Scientist: The target is pyridoxamine 5'-phosphate oxidase: MGKIFDSIDDKLKAWIEQQPMWFVATAPLDAAGHVNISPRGHDSFSVLDAHRVGWVDYTGSGVETIAHLRENGRVCLMFNSFDSRPRIVRLHGQGTVSLPGEPAFEEVTALHPKHPSTRAVITVKVTRISDSCGWGVPIMQMSGERDLLRLQAEKKGPEGMAEYRTERNAQSIDGLPGFPSLG

The starting minibinder is: GRSRRRYTRAEQELNLRILMEILRELLRGGSDIAAARALIRELENAPDDEMRAAARRVVAGMSEEVQELAEDAVEGVFRRELRREIRELLR

Backbone model:
């Protein structure tokens, strides 16, 4: 049976930050638009204070999270354990996208290894915190981290990565402005 | 013919790292290690003019972006170095 938390205390922070991956769910305002869920991992996520979290957003082929947050800010983050102590934690809130040079970008990237795939930082003002039993999640063991995201970004270089984002990240699958559309 | 693109030594080394990372991840990943080792050995043993096709078989079924990354990397790798690294990996 689940519990609602008033804040992210140190114990919940430690549990959240121990998970090797987590999921980000966003959606457009248009009822005909597509709900998005993105898996995230690597050393990228931080609890910043009792009601604020953030992560380094790496470049990928999709841009739905950024597009949805720019449109309406609604986000759910889900963390689940895979070990013998089942638990799911959900953080709901309002997300903000920050670009290089902006304060939140610098705050979050300073907490994590530099990464050539970095596109943005996302921070969330957390408004609802809950857990649930997690019995439906299988028990698994992590065998290692992947490194191809970094190696691909190194191969493309800064110019190639910018070209990739221009080509692939201009719009969401529903046509919403993506990265780095500011107009 | 010749590729229109030439690769610097640094680029060739990065392509080797990319290919070896793909291969290491395959061997780390679970239930089909024997099949993965067989495909990797095919790649090791492929003649130079068949190496791209062998690499494609190794990455078959992976995402399109991984397949493209592997194919590009094979075009710009020192193949003797790749074979040497594979030999060590499979040891």
């Amino acid at each position: 049976m689940g519990k609602i938390f008033d804040s992210i205390d140190d114990k919940l922070k430690a549990w959240i930050e121990q998970q090797p991956m987590w999921f980000v769910a966003t959606a457009p305002l248009d009822a005909a638009g597509h709900v998005n869920i993105s898996p995230r991992g690597h050393d990228s996520f931080s609890v910043l204070d009792a009601h604020r979290v953030g992560w380094v957003d790496y470049t990928g082929s999709g841009v739905e999270t950024i597009a949805h947050l720019r449109e309406n800010g609604r986000v759910c983050l889900m963390f689940n354990s895979f070990d013998s102590r089942p638990r799911i934690v959900r953080l709901h809130g309002q997300g903000t996208v920050s670009l290089p040079g902006e304060p939140a970008f610098e705050e979050v990237t300073a907490l994590h290894p530099k990464h050539p795939s970095t596109r943005a930082v996302i921070t969330v003002k957390v408004t609802r915190i809950s857990d649930s039993c997690g019995w439906g999640v299988p028990i698994m063991q992590m065998s290692g981290e992947r490194d191809l995201l970094r190696l691909q970004a190194e191969k493309k270089g800064p110019e190639g990565m910018a070209e990739y984002r221009t080509e692939r990240n201009a719009q969401s699958i529903d046509g919403l402005p993506g990265f780095p559309s500011l107009g | 013919g010749r590729s229109r693109r030439r690769y610097t030594r640094a680029e060739q080394e990065l392509n080797l790292r990319i290919l070896m990372e793909i291969l290491r991840e395959l061997l780390r990943g679970g239930s089909d290690i024997a099949a993965a080792r067989a495909l990797i050995r095919e790649l090791e043993n492929a003649p130079d003019d068949e190496m791209r096709a062998a690499a494609r078989r190794v990455v078959a079924g992976m995402s399109e972006e991984v397949q493209e990354l592997a194919e590009d990397a094979v075009e710009g790798v020192f193949r003797r170095e790749l074979r040497r690294e594979i030999r060590e990996l499979l040891r």

Colleague: All structures and outcomes here are computed predictions, with no experimental confirmation.

Scientist: The first mutant changes the binder's E to N at position 25, E to M at 65, L to F at 69 and D to R at 72. What happens?

Colleague: E25 and E65 form salt bridges with target R146 and R168, L69 rests against target Q152 and K155, and D72 grazes that lysine. The calculation strongly disfavors this mutant and finds no reliable pose. Losing both bridges may contribute.

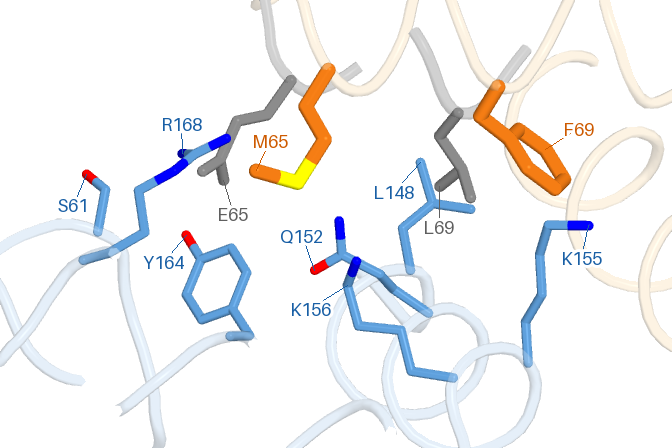
E to M at 65 and L to F at 69, overlaid on the earlier pose near target Q152, K155, Y164 and R168, with old side chains gray, new orange and target residues blue. Each close-up shows one of several predicted models, with close polar atoms joined by dashes; the text follows the consensus of the predictions, so the two can differ.

Scientist: What about R to Q at position 17, E to H at 21, E to W at 25 and R to Q at 28?

Colleague: Along helix 1, R17 and E25 pair with target E154 and R146, while E21 and R28 hydrogen-bond to the target backbone. The modelled interaction gets weaker. H21 keeps its bond, but Q28 disengages, and Q17 and W25 offer packing that apparently cannot replace the charge pairs.

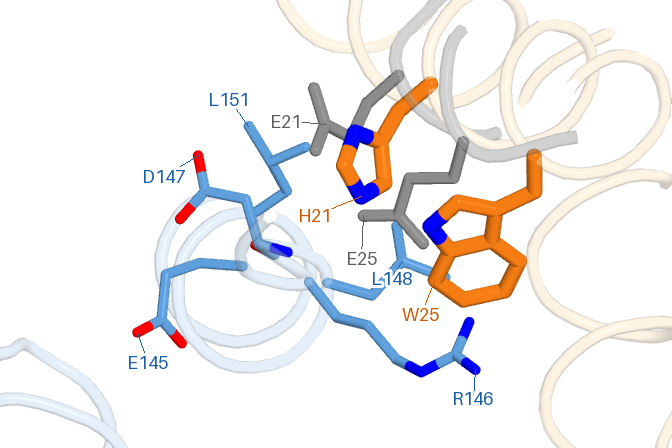
E to H at 21 and E to W at 25, beside target R146, D147, L148 and L151.

Scientist: And N to Y at position 15 alone?

Colleague: N15 hydrogen-bonds to target K155. This mutant is expected to be a far weaker binder. Its placement is uncertain, but the ring may be too bulky here.

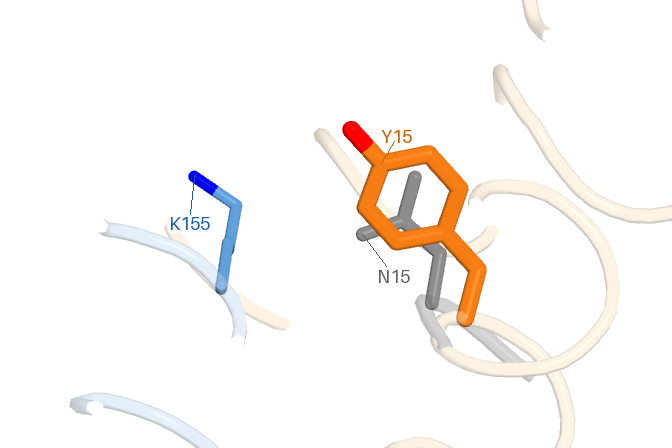
N to Y at 15, beside target K155.

Scientist: How does E to D at position 21 fare?

Colleague: E21 bonds to the backbone of target D147 and lies against D147, L148 and L151. The substitution is predicted to impair binding. Only the L151 contact survives, suggesting that aspartate, despite having the same charge, is too short to reach the backbone.

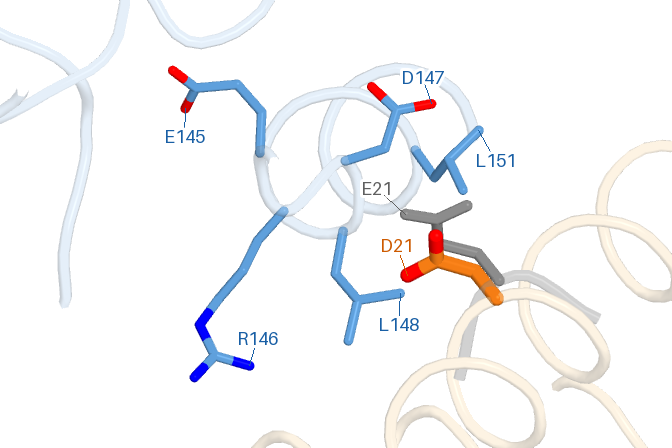
E to D at 21, near target D147, L148 and L151.

Scientist: What about R to L at position 28?

Colleague: R28 touches target S143 and bonds to the backbone of E145. The modelled interaction gets stronger, making this the working design. L28 only brushes target S143 and G144, but binder R24 takes over the backbone bond and E25 gains contact with target L148. The benefit may come through these neighbors.

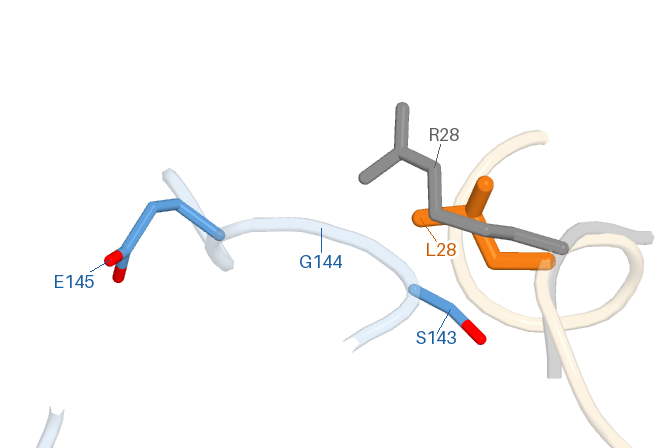
R to L at 28, beside target S143, G144 and E145.

Scientist: Now L to M at position 14, I to T at 22, R to M at 24 and E to D at 25?

Colleague: L14 contacts target E154 and K155, I22 meets target L148, and R24 and E25 hold the target's E145 to D147 loop. Binding is predicted to diminish sharply, with no dependable pose. Lost loop bonds and poorer hydrophobic packing could both matter.

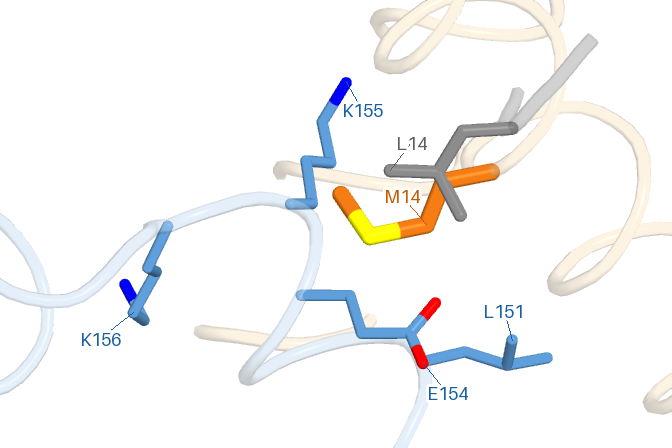
L to M at 14, overlaid on the earlier pose near target L151, E154 and K155.

Scientist: And I to L at position 33?

Colleague: I33, in helix 2, has no lasting target contact. Predicted binding is about the same. Leucine makes none either, and I33 stays.

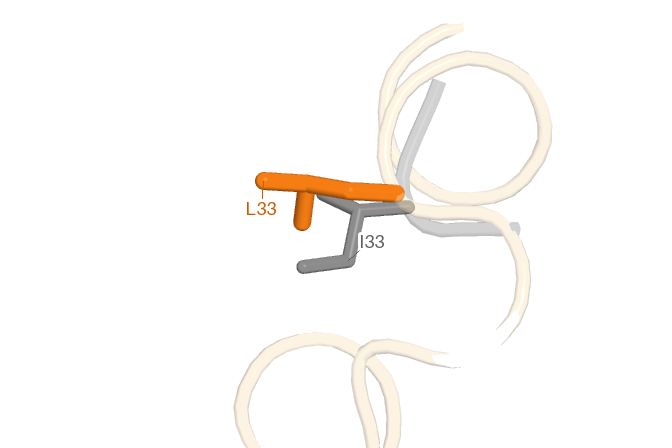
I to L at 33, with no target residue close enough to draw.

Scientist: What does L to H at position 14 do?

Colleague: L14 leans on target E154 and K155. The calculation has no clear preference, so L14 remains. Histidine keeps those contacts and adds packing and a backbone hydrogen bond at target L151, perhaps offset by the cost of partly burying a polar ring.

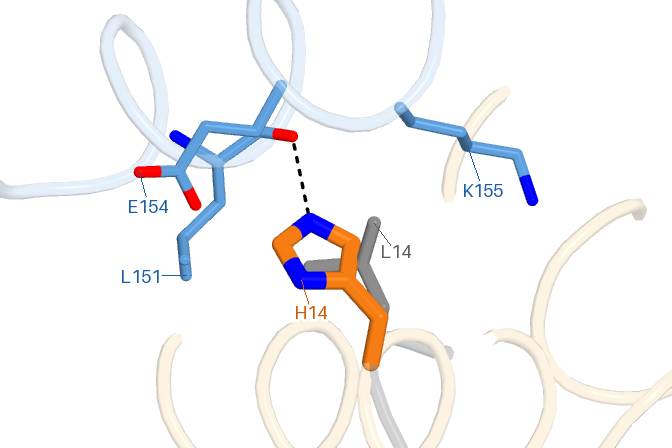
L to H at 14, beside target L151, E154 and K155.

Scientist: Suppose we combine E to D at position 21, I to A at 22 and L to F at 69?

Colleague: E21 and I22 share target L148, and L69 meets target Q152 and K155. A much weaker binder is expected, and no pose is convincing. D21 is already disfavored alone, and alanine probably removes more packing.

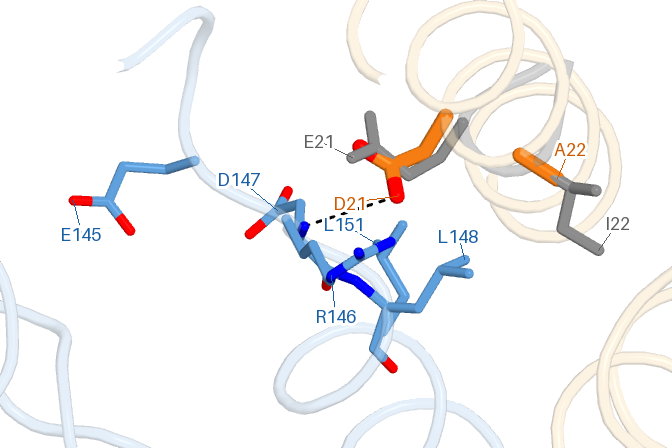
E to D at 21 and I to A at 22, near target D147, L148 and L151.

Scientist: How about A to D at position 10, N to D at 15 and L to T at 23?

Colleague: Of these, only N15 engages the target, at K155. The set is predicted to improve binding and is carried forward. D15 makes a salt bridge with that lysine, while binder L69 loses contact with it. Charge pairing might help, but this mutant cannot separate the substitutions.

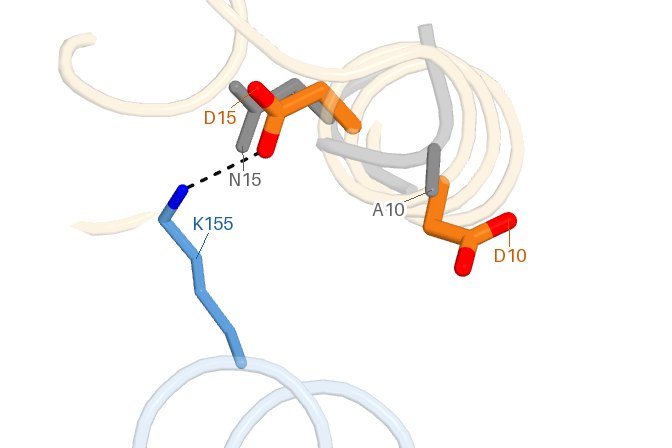
N to D at 15 and A to D at 10, with target K155.

Scientist: Then D to A at position 10, E to D at 13, G to A at 30 and R to A at 56?

Colleague: None of these residues consistently touches the target. The calculation favors the mutant, which becomes the working design. The replacements also stay off the interface, though binder L28 settles against target S143. The contacts offer little further explanation.

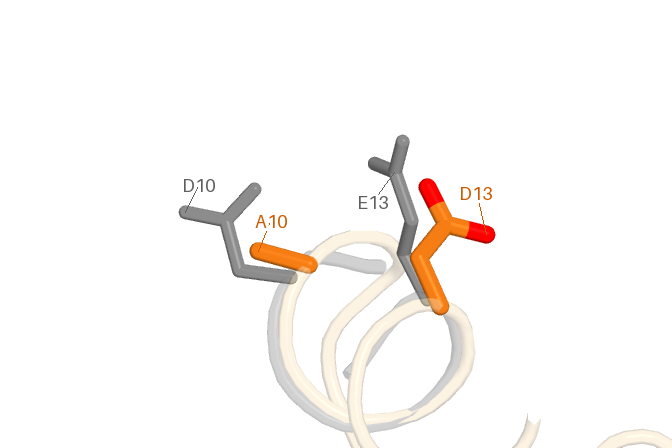
D to A at 10 and E to D at 13, with no target residue in drawing range.

Scientist: What of E to G at position 25, L to K at 28, E to Q at 65 and L to Y at 69?

Colleague: E25 and E65 pair with target R146 and R168, L28 covers target S143 and G144, and L69 touches target Q152. The modelled interaction gets far weaker, leaving the pose unresolved. Both acidic charges disappear again, a plausible cause, and glycine may loosen the helix.

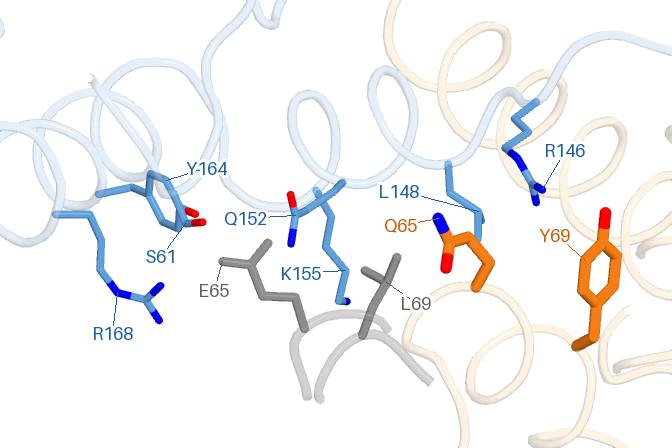
E to Q at 65 and L to Y at 69, overlaid on the earlier pose near target Q152, Y164 and R168.

Scientist: And L to Y at position 26, I to L at 33, E to G at 50 and L to R at 89?

Colleague: All four lack stable target contacts. The combination is predicted to impair binding severely, with no trustworthy placement. Contacts do not explain this, although the binder's fold might be disturbed.

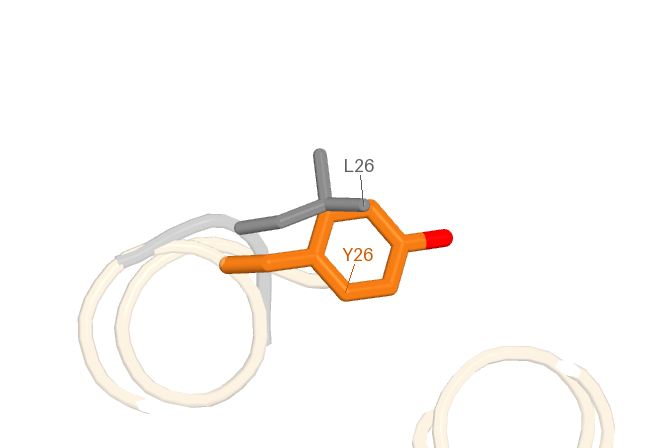
L to Y at 26, with no target residue near enough to show.

Scientist: What happens with R to K at position 17?

Colleague: R17 bridges to target E154 but sits near the like-charged target R150. Expected binding hardly changes, and R17 stays. Lysine merely grazes target L151, so losing the attraction and the repulsion may cancel out.

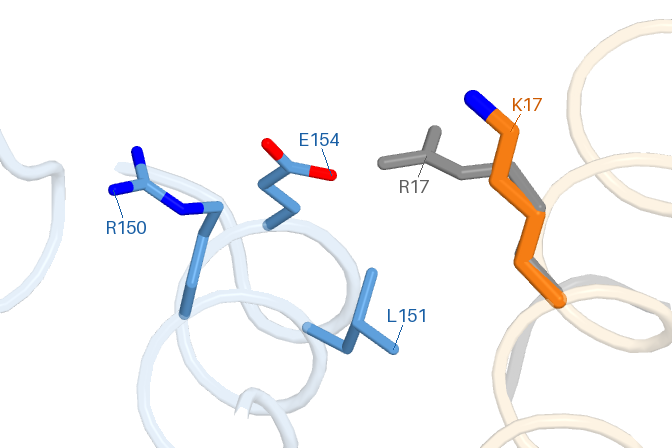
R to K at 17, near target R150, L151 and E154.

Scientist: And E to G at position 21?

Colleague: E21 still holds the backbone of target D147 and lies across L148 and L151. This substitution is heavily disfavored by the calculation. Glycine makes no lasting contact, and binder R24 loses its backbone bond, although R17 gains packing on target L151. As with aspartate, reach seems to matter.

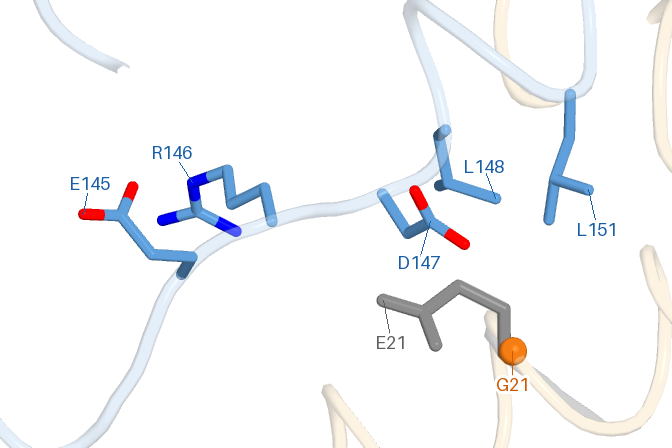
E to G at 21, near target E145, D147, L148 and L151.

Scientist: How about R to E at position 52?

Colleague: R52 sits in helix 3, off the interface. The modelled interaction is essentially unchanged, probably because glutamate does not engage the target either. R52 is retained.

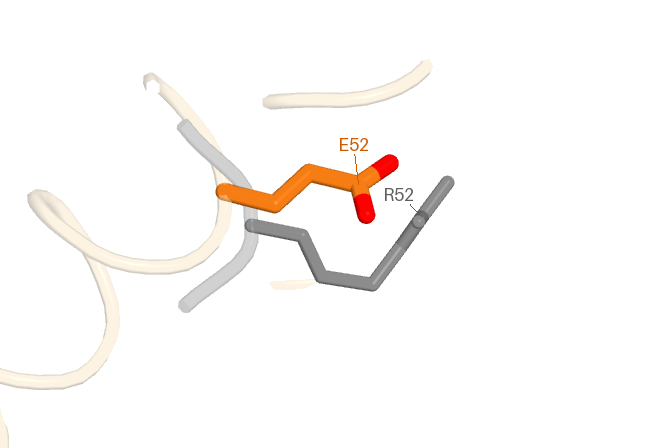
R to E at 52, with no target residue close enough to draw.

Scientist: What about D to N at position 15?

Colleague: D15 forms the salt bridge with target K155. Predicted binding stays level, so D15 is kept. Asparagine hydrogen-bonds to the same lysine, while binder E65 loses its packing on target Y164. The bridge alone therefore seems unlikely to explain the earlier gain.

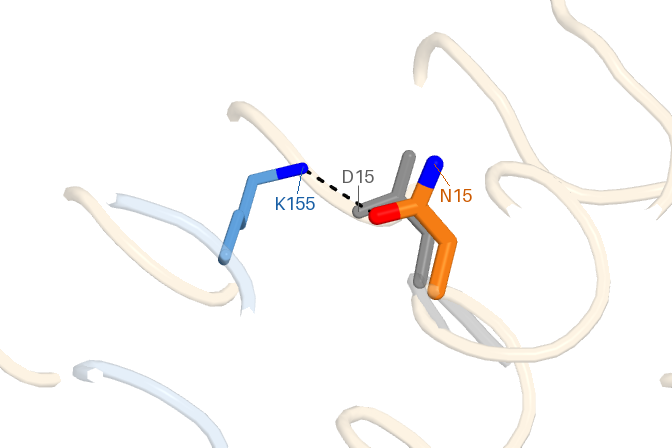
D to N at 15, beside target K155.

Scientist: And R to M at position 17, I to W at 18, L to T at 28 and V to F at 66?

Colleague: On the target, R17 pairs with E154, I18 nestles against L151 and K155, L28 meets S143 and G144, and V66 skims L148. The mutant is expected to be a far weaker binder and has no reliable pose. The two aromatic rings may crowd the target helix, but neither is tested alone.

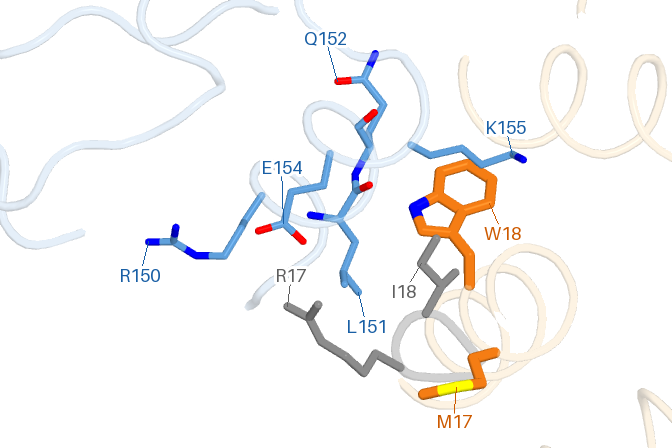
I to W at 18 and R to M at 17, near target R150, L151, E154 and K155.

Scientist: Which design comes out best?

Colleague: The working design, carrying D13, D15, T23, L28, A30 and A56, is expected to be a far stronger binder than the start, with a confidently predicted interface: GRSRRRYTRAEQDLDLRILMEITRELLLGASDIAAARALIRELENAPDDEMRAAAARVVAGMSEEVQELAEDAVEGVFRRELRREIRELLR

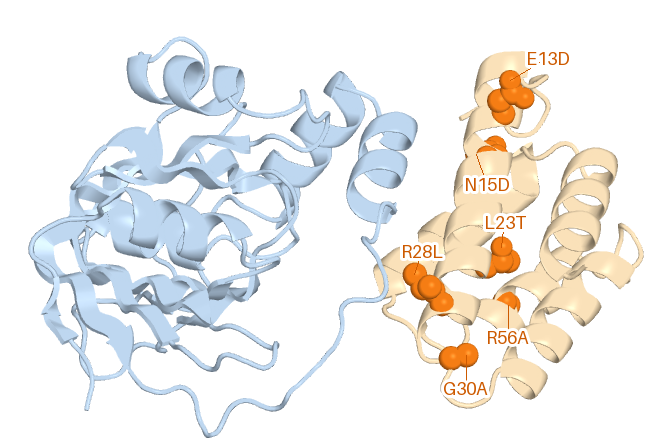
The final complex, with the target pale blue, the binder pale orange and side chains that differ from the start as orange spheres.

Scientist: So what does this target want from a binder?

Colleague: The predictions favor a helix running along the target's S143 to D147 loop and the helix that follows. The clearest requirement is glutamate at binder position 21, long enough to reach the backbone of target D147 while covering L148 and L151. Position 15 suits a small polar partner for target K155, either D or N. Leucine is preferred to arginine at 28, while 14 tolerates histidine and 17 lysine.

The favored design also keeps aliphatic I18 and I22 against the target leucines, R24 bonded to the loop, L69 on target Q152, and acidic E25 and E65 facing target R146 and R168. Evidence for these comes only from combined substitutions.

The predictions argue against shortening residue 21, placing tyrosine at 15, or assuming that positions outside the interface are free to change.